Biochemist: The target is antibiotic biosynthesis monooxygenase from Actinomycetes, with the sequence MVVFVNRLVLTGSAAELEQRYAKVADFMRAQDGIIRYRLLRSRKDPSVYFNVAEWTDQERFDRALKDPRFRSLLAPVLEVVTGEPYVTDVVLAGEAVQVG

The starting minibinder is SRLSEEERRELSRAIHELTEERMDRFFEANAGEGGEASGEAFAEFLQMLQDEVPELKREARQQ

The predicted pose of the binder on its target:
């Protein structure tokens, strides 16, 4: 499993980021190998967001990046943020214990 | 704000043009048909934008 984590800093408005990101997210959730994504907003600094996307493996993540639709959807997002991206491995994971 | 509406529009256009140029380089060199896109190459492209966009904003404020 590969997790793409991108720390985003607004250069445009929050509403624009969230609206534009939603279109990228709609594309991503249809791709083979997507597990989950979240766009997170820092409570401490509302100009900061985190994009966290979980993929089954790097090959499927890379395949999604090659799709021309990704480029066309990404371009408007990058007009309103800059990013500090990380491609990461999962080194510890767990689920909550269900309580009846 | 320190920028007029016209100055904000010009800055937005400059950011758009820079973004499109760097994106063209990434997708022509690394993605699309026959390209070898990777998450690491994509991360490097985003890092370049992170370095360049704030410089454009600083220059616009110093006019």
């Amino acid at each position: 499993m590969v997790v793409f984590v991108n720390r985003l800093v607004l250069t445009g408005s929050a509403a624009e980021l969230e609206q534009r990101y939603a279109k990228v997210a709609d594309f991503m959730r249809a791709q083979d190998g997507i597990i989950r994504y979240r766009l997170l907003r820092s409570r401490k600094d509302p100009s900061v967001y985190f994009n966290v996307a979980e993929w089954t493996d790097q090959e499927r993540f890379d395949r999604a990046l090659k799709d021309p639709r990704f480029r066309s959807l990404l371009a408007p997002v990058l007009e309103v943020v800059t990013g500090e991206p990380y491609v990461t491995d999962v080194v510890l994971a767990g689920e909550a214990v269900q309580v009846g | 704000s320190r920028l007029s509406e016209e100055e904000r529009r010009e800055l937005s256009r400059a950011i758009h043009e820079l973004t499109e140029e760097r994106m063209d380089r990434f997708f022509e060199a690394n993605a699309g048909e026959g390209g070898e896109a990777s998450g690491e190459a994509f991360a490097e492209f985003l890092q370049m934008l992170q370095d360049e966009v704030p410089e454009l904003k600083r220059e616009a404020r110093q006019q």

Structural biologist: Every structure here is a prediction, and every binding outcome is computed from those structures rather than measured.

Biochemist: What happens with A37K and G39L, in the binder's second helix?

Structural biologist: The predicted effect is negative. Neither the start nor this mutant has a reliable placement on the target, so contacts cannot tell us why. The start remains the running best.

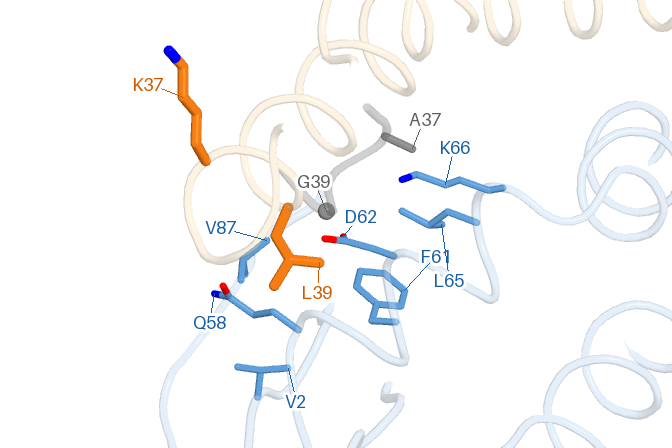
G39L and A37K near target Phe61, Asp62 and Leu65, with old side chains gray, new ones orange and target residues blue. Each close-up shows one of several predicted models, with close polar atoms joined by dashes; some don't hold up in repeat predictions, and the text doesn't count them.

Biochemist: How about M23Q, in the first helix, with G39M?

Structural biologist: Predicted affinity falls. One site turns polar and the other gains a flexible hydrophobic side chain, but the binder's position stays uncertain and the cause is unclear.

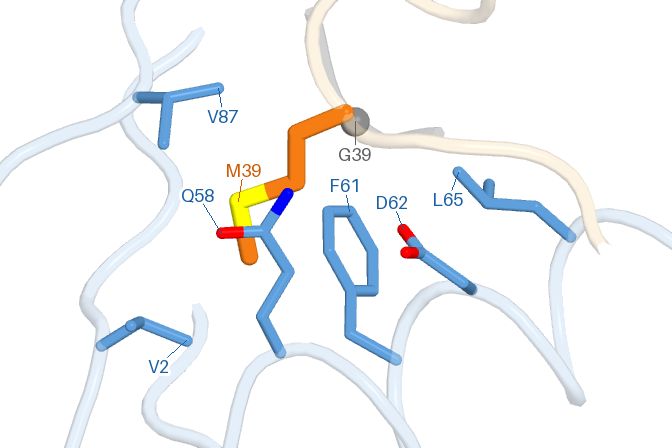
G39M with target Gln58, Phe61, Asp62 and Leu65.

Biochemist: And A37L, F42N and L49I, all in the second helix?

Structural biologist: They are predicted to diminish binding. Asparagine replaces a large nonpolar ring, but without a dependable docking arrangement I cannot blame any one swap. We keep the start.

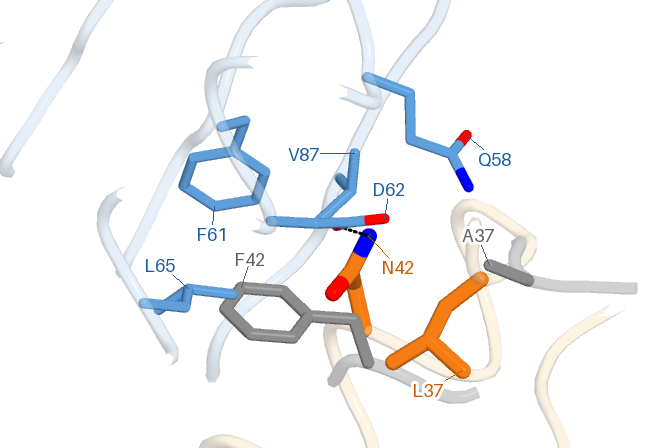
F42N and A37L near target Phe61 and Leu65, with the old binder overlaid on the new pose.

Biochemist: What do H16A and F27L in the first helix do alongside Q50Y in the second?

Structural biologist: Predicted affinity rises, and a credible pose appears. The binder's Tyr50 hydrogen-bonds to target Asn6 and lies against Asn6, Leu78, Thr82, Gly83 and Pro85. Its Leu27 rests on target Lys66, while Ala16 grazes target Ala75. Tyrosine plausibly suits this partly polar patch by pairing a broad ring with a hydroxyl, though the swaps share the credit. All three enter the running best.

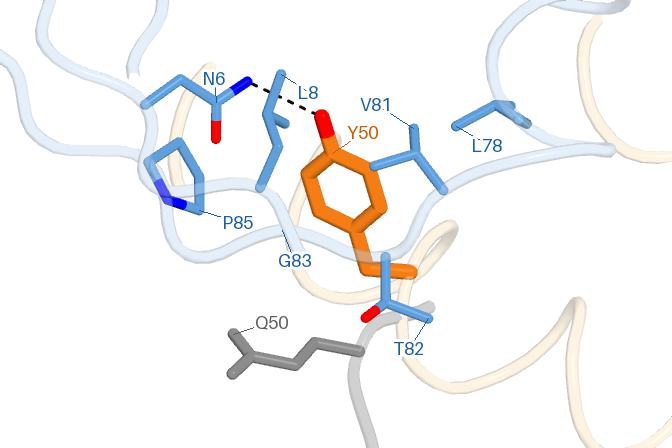
Q50Y among target Asn6, Leu78, Thr82, Gly83 and Pro85.

Biochemist: What about G35S, in the binder's loop?

Structural biologist: Predicted affinity is essentially unchanged. Neither glycine nor serine makes lasting contact with the target. The binder's Leu46 picks up packing on target Phe4, to no evident benefit, and Gly35 stays.

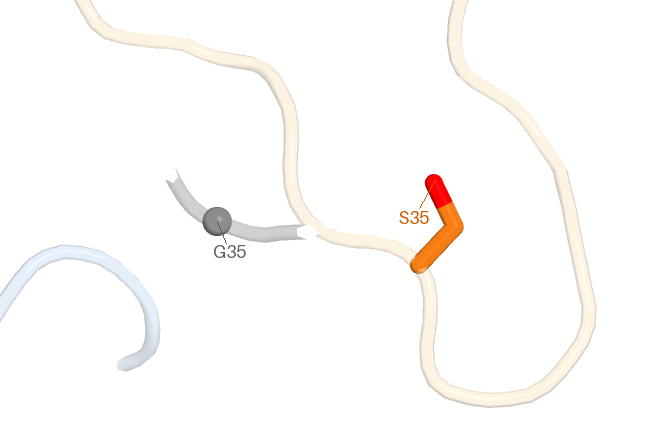
G35S, with the old binder overlaid on the new pose and no target residue close enough to show.

Biochemist: E20D shortens an acidic side chain in the first helix. What follows?

Structural biologist: The predicted effect is positive. The binder's Glu20 both packs against target Arg71 and forms a salt bridge with it; Asp20 keeps only the bridge. Perhaps the shorter side chain holds the charge in place with less flexibility to lose. Asp20 joins the running best.

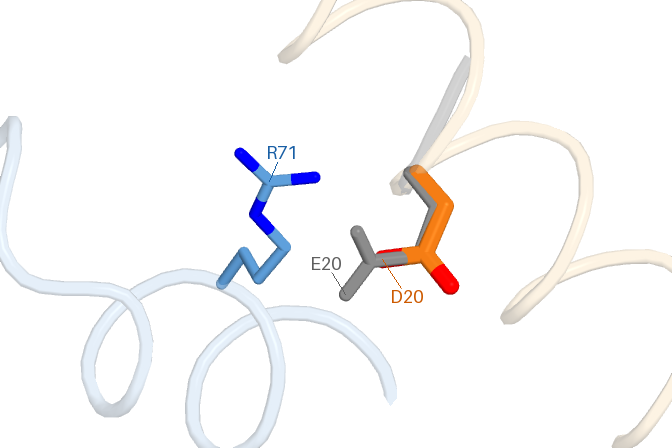
E20D beside target Arg71.

Biochemist: Suppose we combine D20E, A41R and Y50H?

Structural biologist: That mutant is predicted to diminish binding. The binder's His50 still hydrogen-bonds to target Asn6 and adds a bond to the Gly83 backbone, but lacks tyrosine's packing on Asn6 and Leu78. Position 41 stays clear of the target, and Glu20 regains its packing on Arg71. The smaller ring may cost something, but reversing E20D could also explain the decline. None is kept.

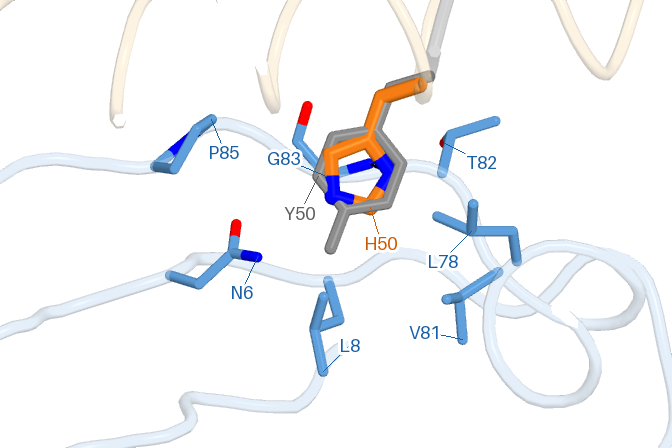
Y50H with target Asn6, Leu78, Gly83 and Pro85.

Biochemist: What comes of A43R with L49I, both in the second helix?

Structural biologist: Predicted affinity falls sharply. The binder's Arg43 still meets target Pro85, and Ile49 still meets Leu78, as their predecessors do. The losses are next door: binder Leu46 leaves target Leu74, and binder Gln47 gives up both Pro85 and its hydrogen bond to the Gly83 backbone. Arginine's bulk or isoleucine's branching may disturb how the helix sits. Both are dropped.

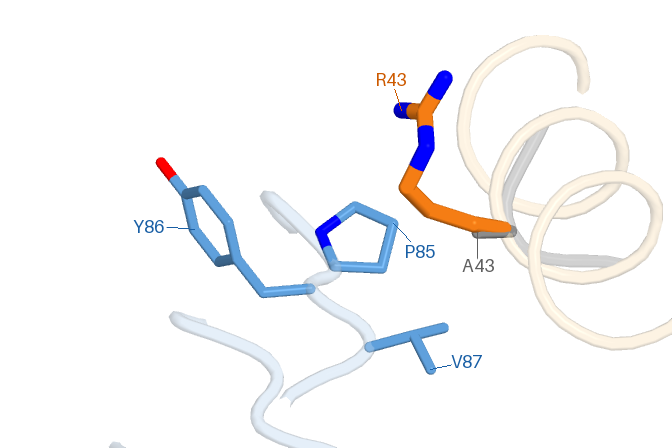
A43R beside target Pro85, Tyr86 and Val87.

Biochemist: And leucine in place of two alanines, A16L and A43L?

Structural biologist: The predicted effect is strongly negative, despite added contacts. The binder's Leu16 goes beyond alanine's light touch to pack on target Ser72 and Ala75, and Leu43 extends from Pro85 to Tyr86 and Val87. Binder Ile15 and Thr19 also gain packing, on target Ala75 and Arg71. Yet Leu46 and Gln47 lose the same contacts as in the previous mutant. Both mutants enlarge position 43, so I suspect it needs to be small, although neither isolates that swap. The alanines stay.

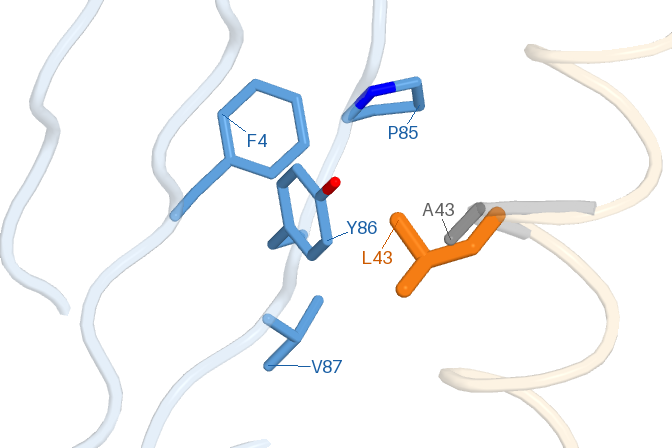
A43L near target Phe4, Pro85, Tyr86 and Val87.

Biochemist: Where do F42R, Q47L and L49F take the second helix?

Structural biologist: Predicted affinity falls steeply, and no trustworthy pose remains. In the running best, the binder's Phe42 nestles against target Phe4, Phe61, Leu65 and Phe70, a greasy patch likely to resist a charged arginine. Leucine at 47 cannot make glutamine's side-chain hydrogen bond to target Gly83, and phenylalanine at 49 might crowd target Leu78. Any of these could contribute, and we keep none.

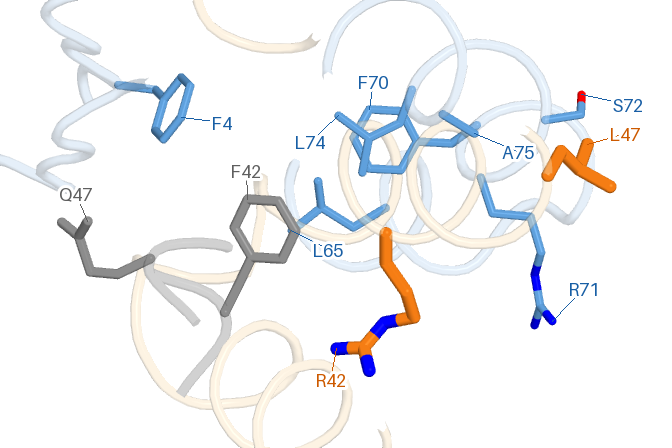
Q47L and F42R overlaid on the earlier pose, with target Phe4, Leu65, Phe70 and Leu74.

Biochemist: How does the binder fare with M23D, Q47K and Y50L?

Structural biologist: The set is predicted to diminish binding greatly, leaving the placement uncertain. Aspartate puts a charge where binder Met23 packs on target Phe70 and Arg71. Lysine replaces the amide that bonds to target Gly83, and leucine lacks the ring and hydroxyl that Tyr50 offers Asn6. Their separate costs are unknown, and the running best stands.

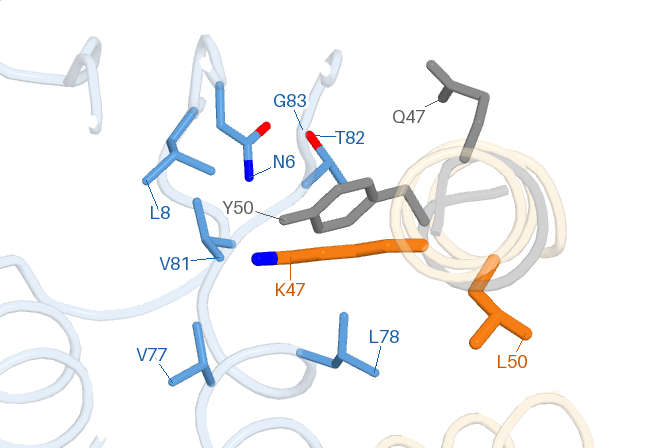
Y50L and Q47K overlaid on the earlier pose, with target Asn6, Leu78, Thr82 and Gly83.

Biochemist: What about M23F and L46M, one in each helix?

Structural biologist: These are predicted to boost binding. The binder's Phe23 keeps methionine's contacts with target Phe70 and Arg71 and also reaches Leu74. Met46 sits against target Leu74 and Pro85, as leucine does. Elsewhere, binder Asp20 adds packing and a backbone hydrogen bond with Arg71, and Tyr50 reaches target Leu8. The pair probably fills this hydrophobic surface more snugly, and both go into the running best.

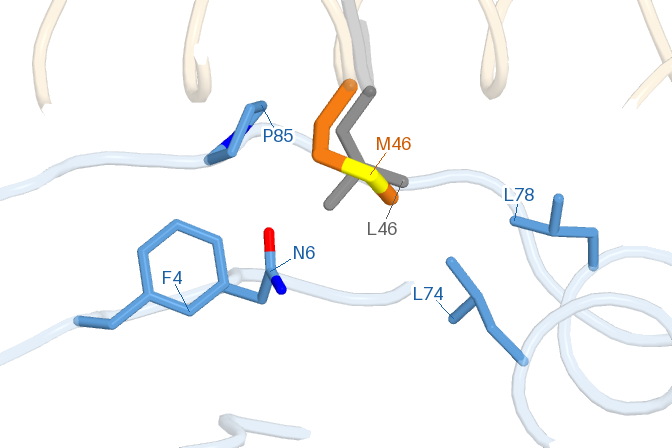
L46M among target Phe4, Leu74, Leu78 and Pro85.

Biochemist: What does L49H do alone?

Structural biologist: Its predicted effect is heavily negative, and the binder no longer docks convincingly. Its Leu49 normally lies against target Leu78, and a polar imidazole is presumably a poor partner for that aliphatic side chain. With no accompanying swap, the loss belongs to this position. Leucine stays.

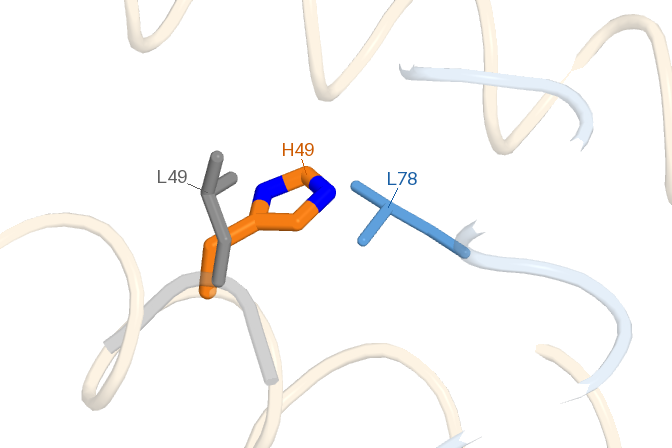
L49H beside target Leu78.

Biochemist: And F23Y with F26M, in the first helix?

Structural biologist: Predicted affinity falls a long way, and the pose moves. The binder's Tyr23 keeps target Arg71 but trades Phe70 and Leu74 for Leu65 and Lys66, hydrogen-bonding to the Lys66 backbone. Met26 loses phenylalanine's slight contact with target Leu65. Binder Asp20 sheds its packing and backbone bond with Arg71, and Gln47 its bond to target Gly83. The hydroxyl may draw the ring away from its nonpolar seat, though F26M could also matter. Both phenylalanines remain.

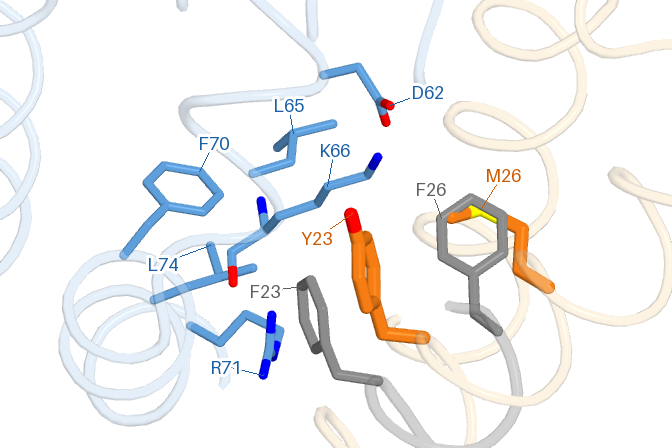
F23Y and F26M with target Leu65, Lys66, Phe70, Arg71 and Leu74.

Biochemist: E10R reverses a charge early in the first helix. What is the result?

Structural biologist: It is predicted to diminish binding, though neither side chain steadily touches the target. Binder Ile15 gains target Ala75 and Leu78, and Thr19 gains Arg71, while binder Tyr50 loses Leu8 and Val53 loses Leu78. The contacts don't reveal why a charge away from the interface causes this. We retain Glu10.

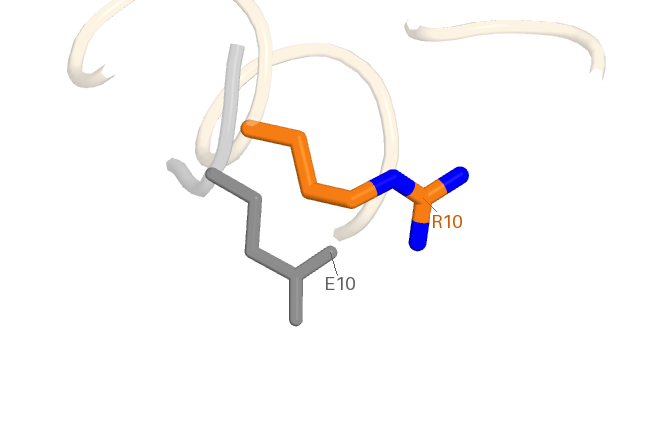
E10R, with no target residue near enough to show.

Biochemist: What if L27F restores the original residue there?

Structural biologist: The predicted effect is about neutral. The binder's Phe27 adds target Leu65 to leucine's contact with Lys66, while binder Phe42 slips off target Phe70. Either hydrophobic residue seems acceptable, hinting that the earlier gain owes more to H16A or Q50Y. Leu27 stays in the running best.

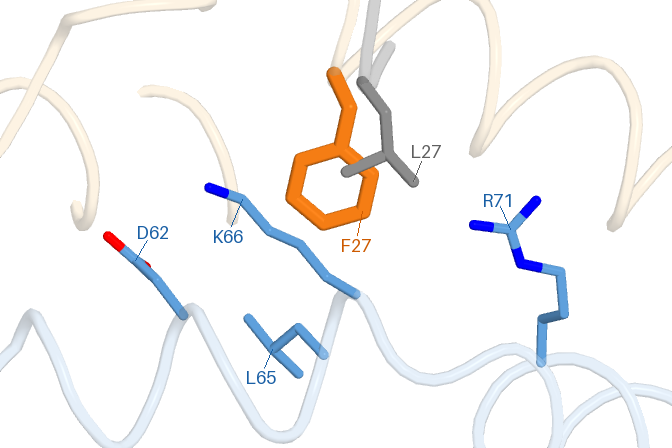
L27F near target Asp62, Leu65, Lys66 and Arg71.

Biochemist: And P54A, in the second helix?

Structural biologist: Predicted affinity rises. Proline and alanine both merely brush target Thr82, but binder Lys57 now packs on target Glu79 and hydrogen-bonds to the backbone of Leu78 and Val81. Binder Phe42 loses Phe70. Proline lacks the backbone NH that a helix uses for hydrogen bonding, so alanine may let a more regular helix bring Lys57 into place. This swap is carried forward.

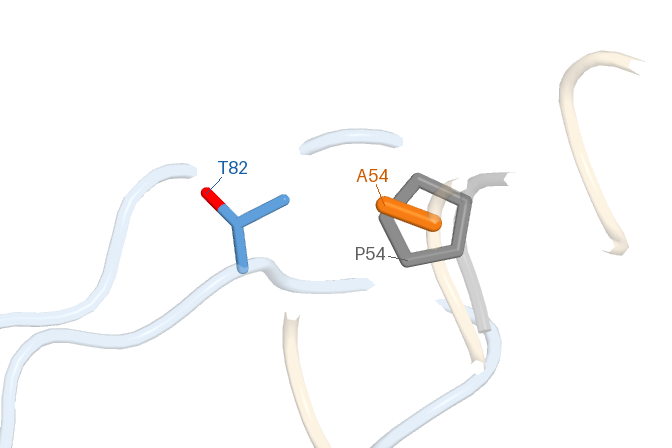
P54A beside target Thr82.

Biochemist: Which design is best overall?

Structural biologist: That last mutant, carrying H16A, E20D, M23F, F27L, L46M, Q50Y and P54A. Its predicted affinity is far above the start's, and its interface is confidently modelled. Its sequence is SRLSEEERRELSRAIAELTDERFDRFLEANAGEGGEASGEAFAEFMQMLYDEVAELKREARQQ

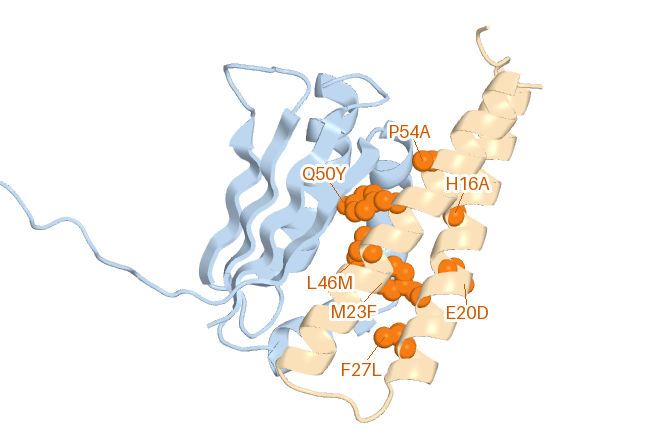
The final complex, with the target pale blue, the binder pale orange and side chains that differ from the start as orange spheres.

Biochemist: So what does this target want from a binder?

Structural biologist: The predictions favor a hydrophobic center supplied by both helices: Phe23 against target Phe70 and Leu74, Phe42 against Phe4, Phe61 and Leu65, Met46 against Leu74 and Pro85, and Leu49 and Val53 against Leu78. Tyrosine at 50 combines broad packing with a hydrogen bond to target Asn6, while position 27 accepts leucine or phenylalanine.

Around that center, they favor well-placed polar groups. The binder's Asp20 and Asp24 form salt bridges with target Arg71, with aspartate preferred over glutamate at 20. Binder Gln47 bonds to the target's Gly83 backbone, Ser12 to Glu79, Ser38 to Asp62, and Lys57 to Thr11 and the backbone of Leu78, Glu79 and Val81.

They disfavor histidine at 49, proline at 54 and arginine at 10. Less certainly, since those swaps come in groups, they argue against bulk at 43, polar or charged groups at 23 and 42, and replacing Gln47 or Tyr50. Extra contacts are not expected to help when they come at the cost of the packing and hydrogen bonds that seat the second helix.